# Nanobody design against a putative manganese-dependent inorganic pyrophosphatase from Ruegeria

Target sequence: MRVSDYMTRTVVSLTRDTEILRALHLMHEHDISNAPVVDEEGTLIGILSDRDCIRGVIQGTYHSEFAGLVSDFMSGEVETVGPDDGLIEATRRLMDLPHRLYPVVAGGDLVGVISRRDIISALTEKWQWSS

Starting nanobody (numbered sequentially, like the target): QVKLEESGGGLVQAGGSLRLSCAASERIDDSDPMAWFRQAPGAEREFVAVIDLPKGSTYYADSVKGRFTISRDNAKVTVYLQMNNLKREDTAVYFCAVVTTFFVVIRFSDVKYWGQGTQVTVSS

Predicted structure:
């Protein structure tokens, strides 16, 4: 069982130039709490959380300033897994980390995302097979 | 290697409906999304719809949302595009594709396999 067998390949992602308010709306619309940031070629360049978006909005409101862009608030250091990683091994790593959704990266390129929900689906499938 | 064969195209009057089918010659990765693209004469090929299996999530170009429906059978060999309320602007060659990753916001994807295309012509 590999990450690529269970990862989501229709990825909700952001760009550097996405406005923070739009990023927050996209996260709300798609019911996600964090999203990968990619360039025009699909290279993973960062990650942004809804908490980061809220921080930007609050700062803009109090200072009567533009709330900012994704690039202003994103983290450039991103915990990732590979598509060929064993699912069980990746699950052990995800259990120790705070985010619900992790980018799947091959050669720097974002190829998917994997979530706790994806892992639950995989484990549930395994139990159905055994019954 | 993998061959994608589209069918169901043809001539239809505006307001009418067509159903396109795309069959793969052999099993494809269940996790790879499948998509429809189209190319009108003198235009660049553009995204129409994508379906993500196993999730069943679907995404559409704004120009076809509410009129077109992408689906896939349980065998995961055939993908369909139901096209309702067709307009002259929908006239194009429609291509089935298997894609590696689809980015919902920027609508970028790397295509793994292209079909040969099927002509859809909408008359007024």

All structures are computed, and every effect on binding is a prediction drawn from a model's assessment of the interface, not a measurement.

## 1. F102L

The first candidate, F102L in CDR3, gives a large predicted loss against the starting design. Binder Phe102 rests against target Thr10 and forms main-chain hydrogen bonds with Arg9 and Val11 in the same loop. With leucine, the nanobody cannot be placed reliably. Since leucine offers the same backbone groups, the ring itself probably matters.

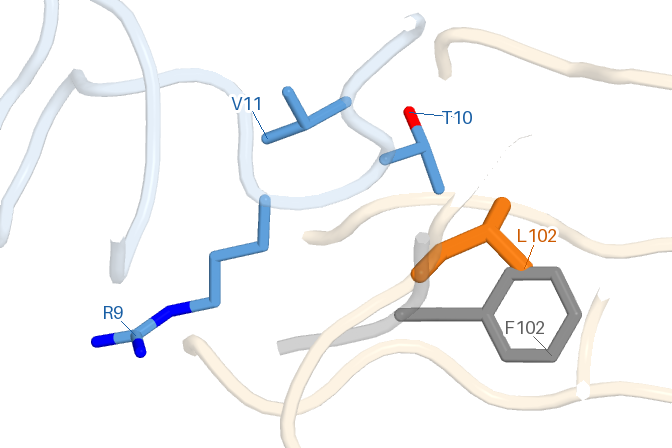
F102L beside target Arg9, Thr10 and Val11, with the old side chain in gray, the new one in orange and target residues in blue. Dashes in these pictures mark polar contacts in a single prediction; the text follows the consensus of the predictions, so the two can differ.

## 2. D32E/F103A

D32E/F103A underperforms the starting design by a wide margin in silico. Asp32 in CDR1 forms a salt bridge with target Arg9, while Phe103 in CDR3 lies against target Gly42 and Leu110. Glutamate moves the charge outward and alanine removes most of a hydrophobic side chain. Either could explain why no dependable binding mode emerges.

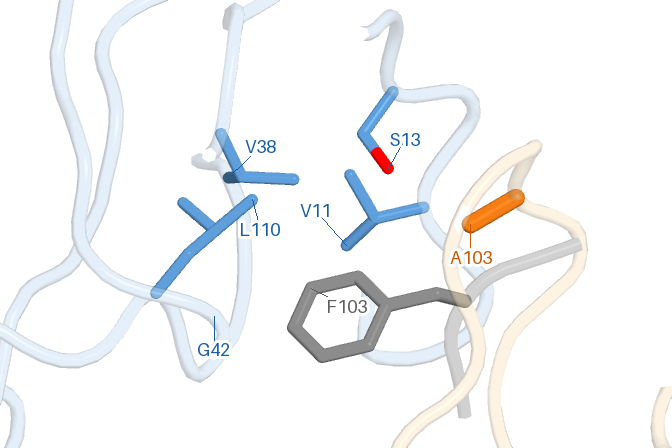
F103A near target Val11, Ser13, Val38, Gly42 and Leu110.

## 3. S31N

S31N in CDR1 brings a predicted gain. Binder Ser31 only grazes target Ser4, Asp5 and Arg9, whereas asparagine settles against Asp5. A somewhat longer, neutral polar side chain plausibly suits this charged edge of the site. The candidate becomes the best design so far.

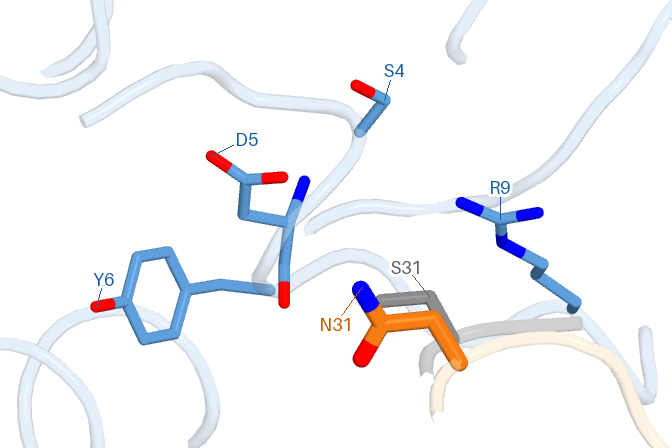
S31N with target Ser4, Asp5, Tyr6 and Arg9.

## 4. D52I

Adding D52I in CDR2 causes a large predicted loss. Binder Asp52 lies against target Thr10 and hydrogen-bonds to it, and with isoleucine the complex has no reliable arrangement. A branched hydrocarbon may fit poorly beside the threonine hydroxyl, so aspartate stays.

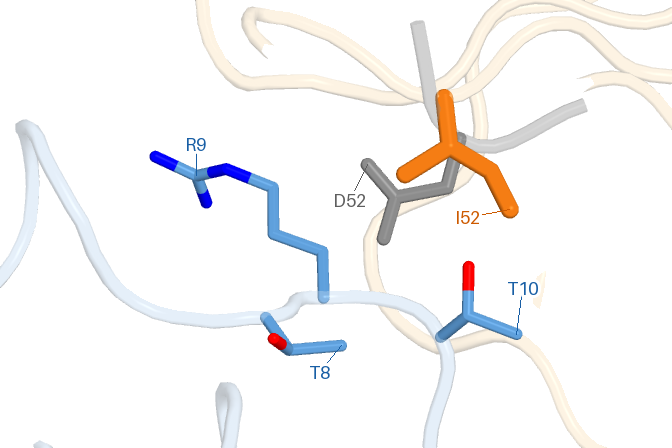
D52I next to target Thr8, Arg9 and Thr10.

## 5. T101L

T101L in CDR3 performs about as well in silico as the best design so far. Binder Thr101 contacts target Val111 and hydrogen-bonds to its backbone. Leucine gives up that bond but touches target Arg9 and Val11 as well as Val111, while binder Phe103 gains contact with target Ser13 and Val38. Extra packing appears to offset the lost bond, and the mutation is not kept.

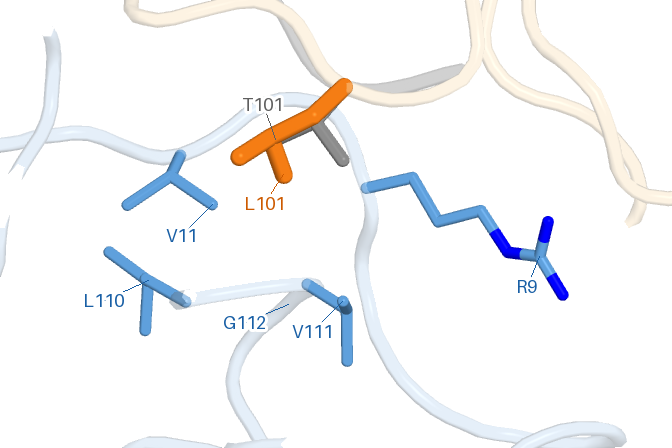
T101L among target Arg9, Val11, Leu110, Val111 and Gly112.

## 6. T100R/F102L/S109K

The CDR3 combination T100R/F102L/S109K shows a large predicted loss. Binder Thr100 only brushes target Arg9, and binder Ser109 has no lasting contact, but Phe102 bonds directly to the target loop. The candidate cannot be positioned with confidence. F102L had that effect alone, so little can be inferred about the two added positive charges.

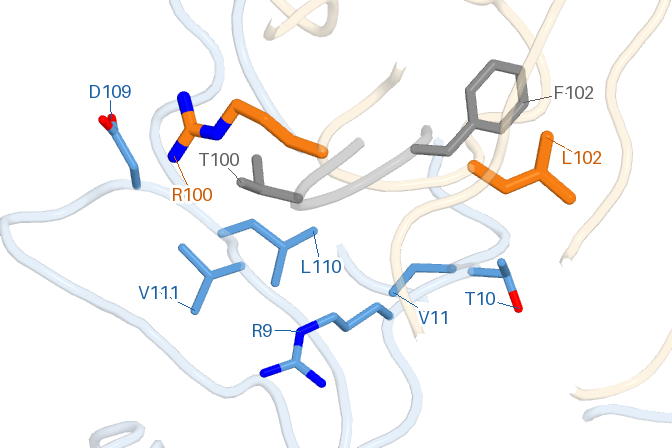
F102L and T100R with target Arg9 to Val11 and Asp109 to Val111.

## 7. T101V/F102L/F103L

T101V/F102L/F103L strongly underperforms in silico. These CDR3 positions span target Val111, the Arg9 to Val11 loop segment, and the Gly42 and Leu110 surface. All remain hydrophobic or become so, yet no trustworthy complex forms. F102L is again a sufficient explanation, leaving its companions unjudged.

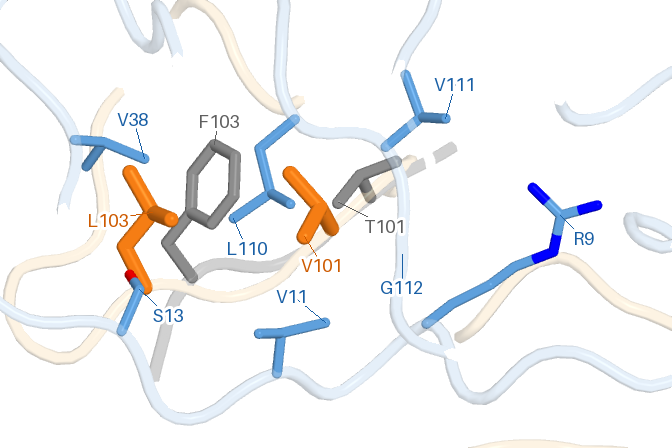
T101V and F103L near target Arg9, Val11, Val38, Leu110 and Val111.

## 8. T100R/T101V

T100R/T101V outperforms the best design so far in silico and is carried forward. Binder Arg100 reaches Val111 on a target strand, and Val101 keeps its contact with that residue while losing threonine's hydrogen bond. Valine and the aliphatic stem of arginine both suit a nonpolar partner, although their contributions are not separated here.

Elsewhere, binder Phe108 meets target Glu41, while binder Tyr59 and Val105 leave target His30 and Leu26, respectively. Both mutations previously accompanied F102L, which shows how one damaging mutation can mask others.

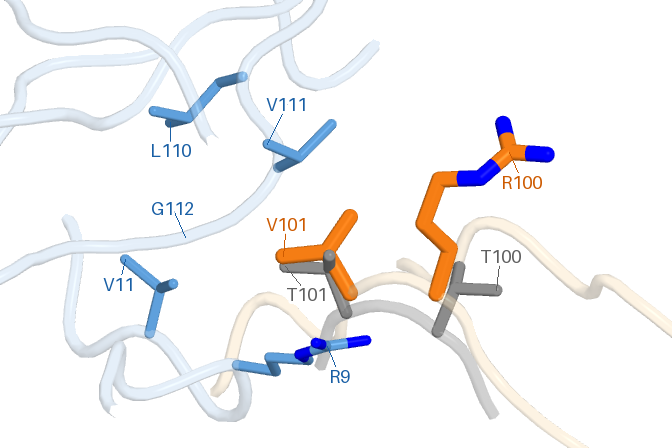
T101V and T100R beside target Arg9, Val11, Leu110 and Val111.

## 9. F102L

On this new background, F102L again produces a large predicted loss. Leucine keeps the main-chain bonds to target Arg9 and Val11 but lacks the ring's contact with Thr10. Binder Val104 and Val105 also lose contact with target Val11 and Ser13, respectively, and new CDR2 contacts with target Thr8, Thr10 and His30 do not compensate. The ring probably helps seat the neighboring stretch of CDR3.

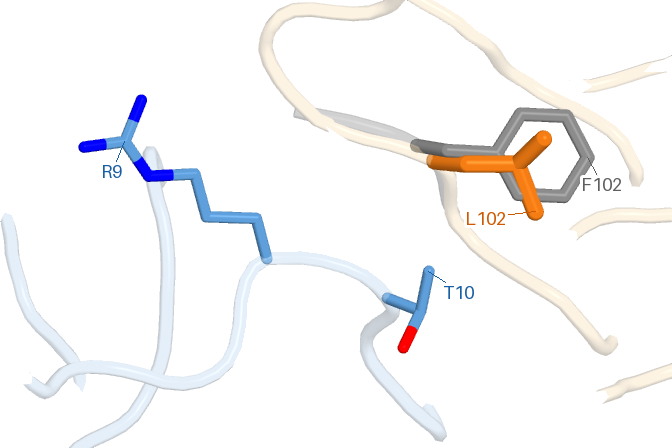
F102L beside target Arg9 and Thr10.

## 10. Y59W/F103S

A large predicted loss follows from Y59W/F103S. In CDR2, tryptophan contacts target His30 where Tyr59 contacted Thr10. In CDR3, serine hydrogen-bonds to target Ser13 but abandons the Val11, Gly42 and Leu110 surface that Phe103 covered.

Binder Phe102 and Val104 lose contact with target Thr10 and Val11, respectively, though binder Val105 gains target Val12 and Leu26. A hydrogen bond may be a poor exchange for hydrophobic cover, but tryptophan could share the blame.

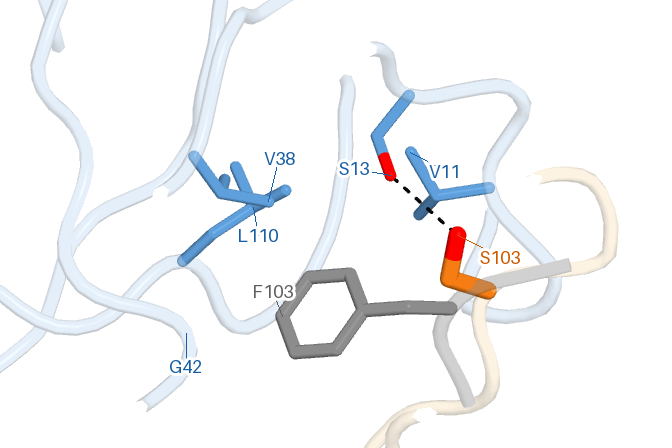
F103S with target Val11, Ser13, Val38, Gly42 and Leu110.

## 11. Y59N

Y59N alone falls far behind the best design so far, a large predicted loss. Binder Tyr59 leans on target Thr10, and asparagine leaves the nanobody without a well-defined placement. The small amide probably cannot replace the ring's broad packing surface.

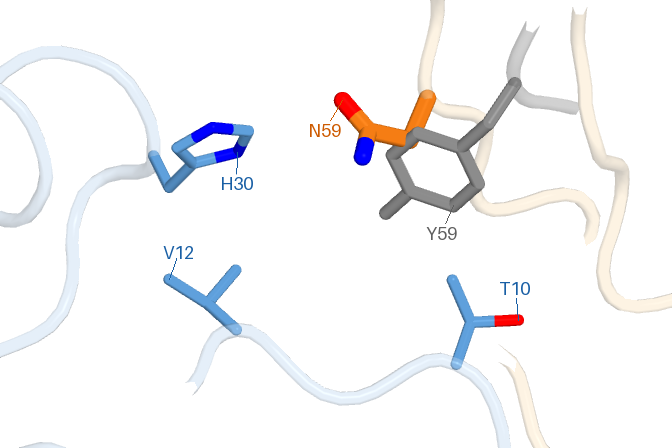
Y59N near target Thr10, Val12 and His30.

## 12. D29S/V104T

D29S/V104T underperforms in silico and is not kept. Binder Asp29 in CDR1 has only a faint contact with target Arg9, and serine has no consistent partner. In CDR3, Thr104 retains the main-chain bond to target Val11 and adds a hydroxyl bond to that backbone, but loses valine's packing against Thr10, Val11 and Val12.

Binder Val50, Tyr59 and Phe103 gain contact with target Thr10, His30 and Ser13, respectively. The cost could lie in the lost packing or in removing a negative charge near target Arg9.

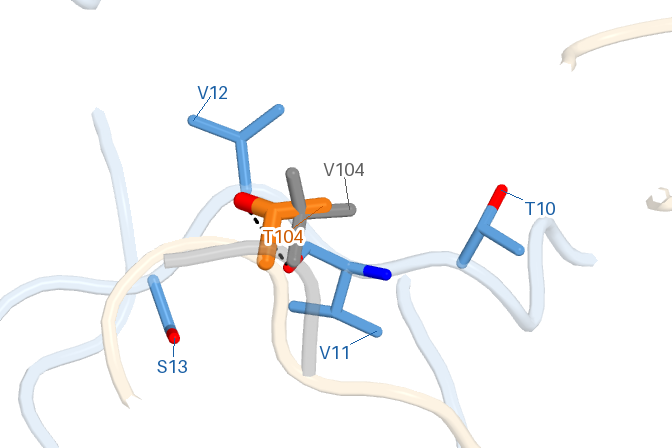
V104T along target Thr10, Val11, Val12 and Ser13.

## 13. R100S

R100S brings no appreciable predicted change, and arginine is retained. Binder Arg100 lies against target Val111, whereas serine only skims Val111 and Arg9. Binder Tyr59 regains target His30 as binder Val104 leaves target Thr10. Arginine thus seems dispensable, which points indirectly to Val101 as the more useful part of T100R/T101V.

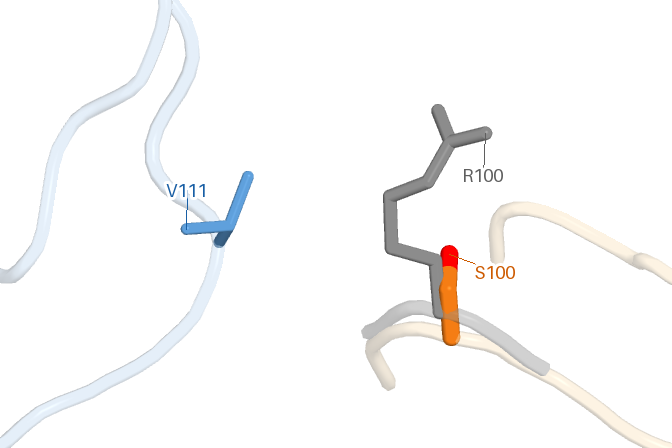
R100S beside target Val111.

## 14. P54R/F103L/V104T

P54R/F103L/V104T yields a predicted gain and becomes the best design so far. In CDR2, Pro54 has no stable partner, whereas arginine hydrogen-bonds to the backbone of target Asp5 and Tyr6. Binder Leu103 releases target Gly42 but still covers Val11 and Leu110. Binder Thr104 keeps the main-chain bond to target Val11 and trades valine's packing for hydrogen bonds with the backbone and side chain of Ser13.

Binder Lys55 also bonds to target Thr8, and framework Asp62 forms a salt bridge with target Arg22. Binder Asp52 and Tyr59 lose their contacts with target Thr10 in this model, and Tyr59 meets His30. No single mutation can be credited, but threonine engages target Ser13 here as it did not in D29S/V104T, suggesting that its value depends on context.

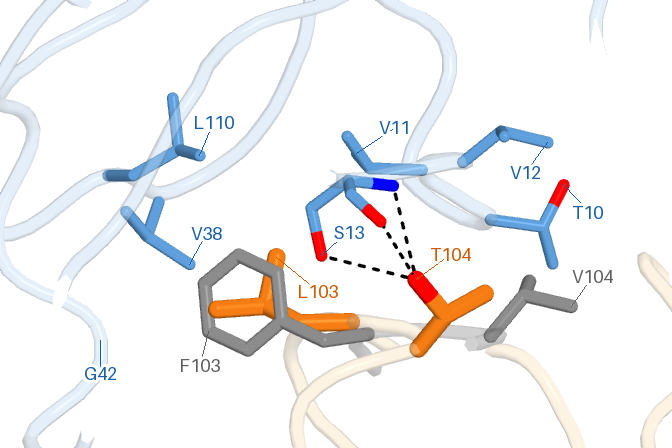
F103L and V104T with target Thr10 to Ser13, Val38, Gly42 and Leu110.

## 15. N31D/F102Y/L103H

N31D/F102Y/L103H underperforms by a large margin in silico. Binder Asn31 now rests against target Arg9, a contact that fades with aspartate. Tyr102 preserves the contacts of Phe102. His103 hydrogen-bonds to target Ser13 and touches Val38 and Leu110, but leaves Val11.

Binder Asp30 gains a backbone bond to target Arg9 yet approaches the like-charged target Asp5. The bond from binder Lys55 to target Thr8 disappears, as do the salt bridges from framework Asp62 and Lys65 to target Arg22 and Glu29. Charge repulsion and a polar residue on a hydrophobic patch are plausible causes, though tyrosine cannot be cleared.

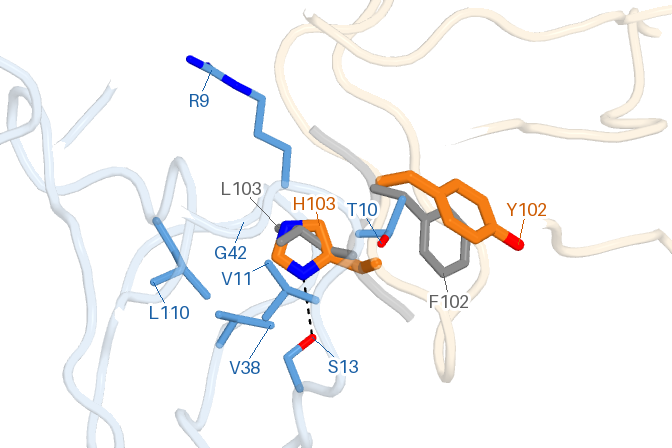
L103H and F102Y with target Arg9 to Val11, Ser13, Val38 and Leu110.

## 16. R54V

R54V is roughly neutral in silico and is not adopted. Valine loses arginine's bonds to the backbone of target Asp5 and Tyr6 and finds no regular partner, while binder Thr104 and Val105 pick up target Val12 and Leu14, respectively. Arg54 therefore appears unnecessary, hinting that the preceding gain owed more to the CDR3 mutations.

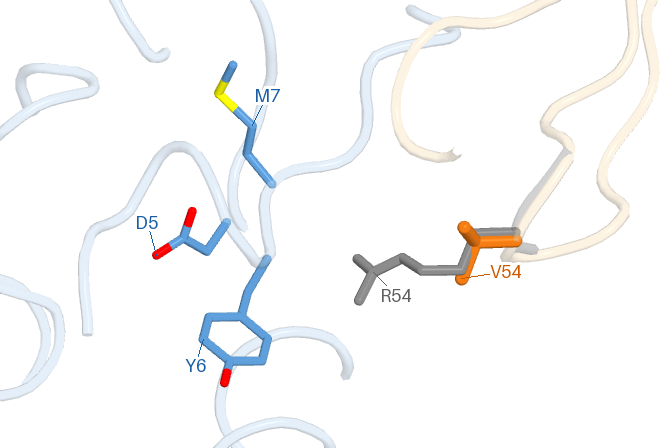
R54V near target Asp5, Tyr6 and Met7.

## 17. V105P

V105P in CDR3 delivers a predicted gain and is carried forward. Binder Val105 makes a backbone hydrogen bond to target Ser13 and touches Thr15 and Val38. Proline keeps only the Thr15 contact, and binder Thr104 loses its main-chain bond to target Val11. The contacts do not explain the gain. One possibility is that proline restricts CDR3 to a favorable shape.

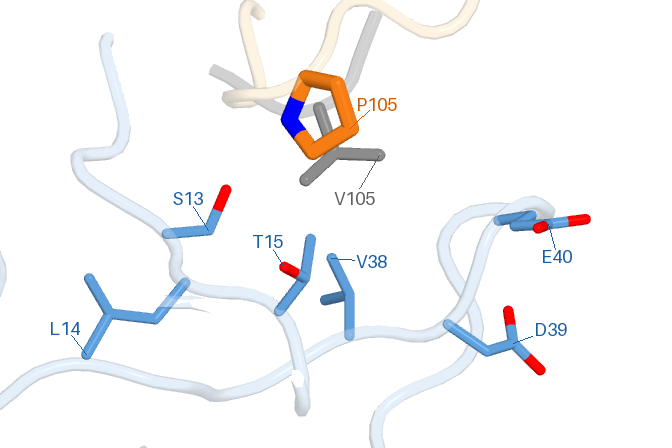
V105P near target Ser13 to Thr15 and Val38 to Glu40.

## 18. D52N/Y59L/L103F

D52N/Y59L/L103F incurs a large predicted loss. Binder Asn52 touches target Thr10, as Asp52 now does, but lacks its charge. Binder Tyr59 spans target Val12 and the helix residues Leu26 and His30, whereas leucine reaches only Thr10 and His30. Binder Phe103 adds target Val38 and Gly42 to leucine's contacts, while binder Thr104 loses a hydrogen bond to target Ser13. Losing the tyrosine ring is a reasonable suspect given Y59N, but the mutations are not separated.

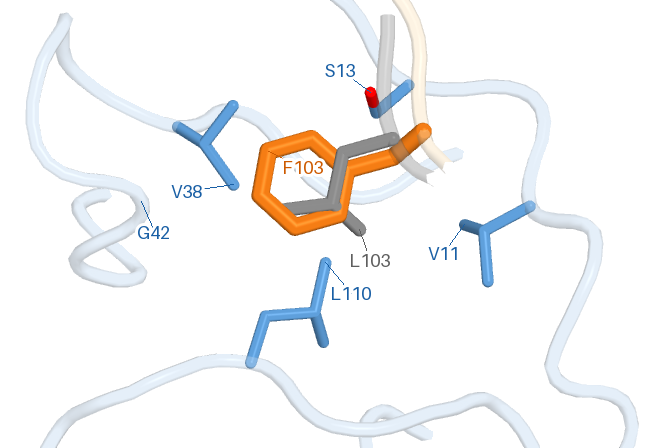
L103F with target Val11, Ser13, Val38, Gly42 and Leu110.

## The final design and what the target favors

The best design overall is candidate 17, which carries S31N/P54R/T100R/T101V/F103L/V104T/V105P. It far outperforms the starting nanobody in silico, and its interface is modelled with confidence.

Final sequence: QVKLEESGGGLVQAGGSLRLSCAASERIDDNDPMAWFRQAPGAEREFVAVIDLRKGSTYYADSVKGRFTISRDNAKVTVYLQMNNLKREDTAVYFCAVVRVFLTPIRFSDVKYWGQGTQVTVSS

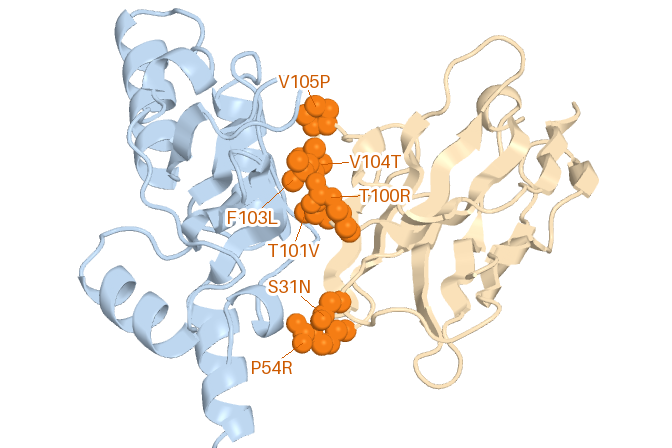
The whole final complex, with the target in pale blue, the binder in pale orange and side chains that differ from the start as orange spheres.

The predictions favor a binder that follows the target loop from Arg9 to Thr15 with CDR3. They support phenylalanine at binder position 102, bonded through its backbone to target Arg9 and Val11 and resting on Thr10. Its neighbors are best hydrophobic, with Val101 against target Val111 and Leu103 against Val11 and Leu110. Thr104 can hydrogen-bond to target Ser13 in a suitable context, and proline is preferred to valine at binder position 105.

Outside CDR3, the predictions favor Asp52 beside target Thr10, Tyr59 across target Val12, Leu26 and His30, and neutral Asn31 near target Arg9. The final model also pairs binder Asp32, Lys55, Asp62 and Lys65 with target Arg9, Asp118, Arg22 and Glu29, respectively, though none of these salt bridges is tested alone. Binder positions 54 and 100 appear tolerant.

The clearest mutations to avoid are F102L, D52I and Y59N, each a large predicted loss by itself. Small or polar residues at binder position 103 and extra negative charge in CDR1 also look unfavorable, but that evidence comes only from combined mutations.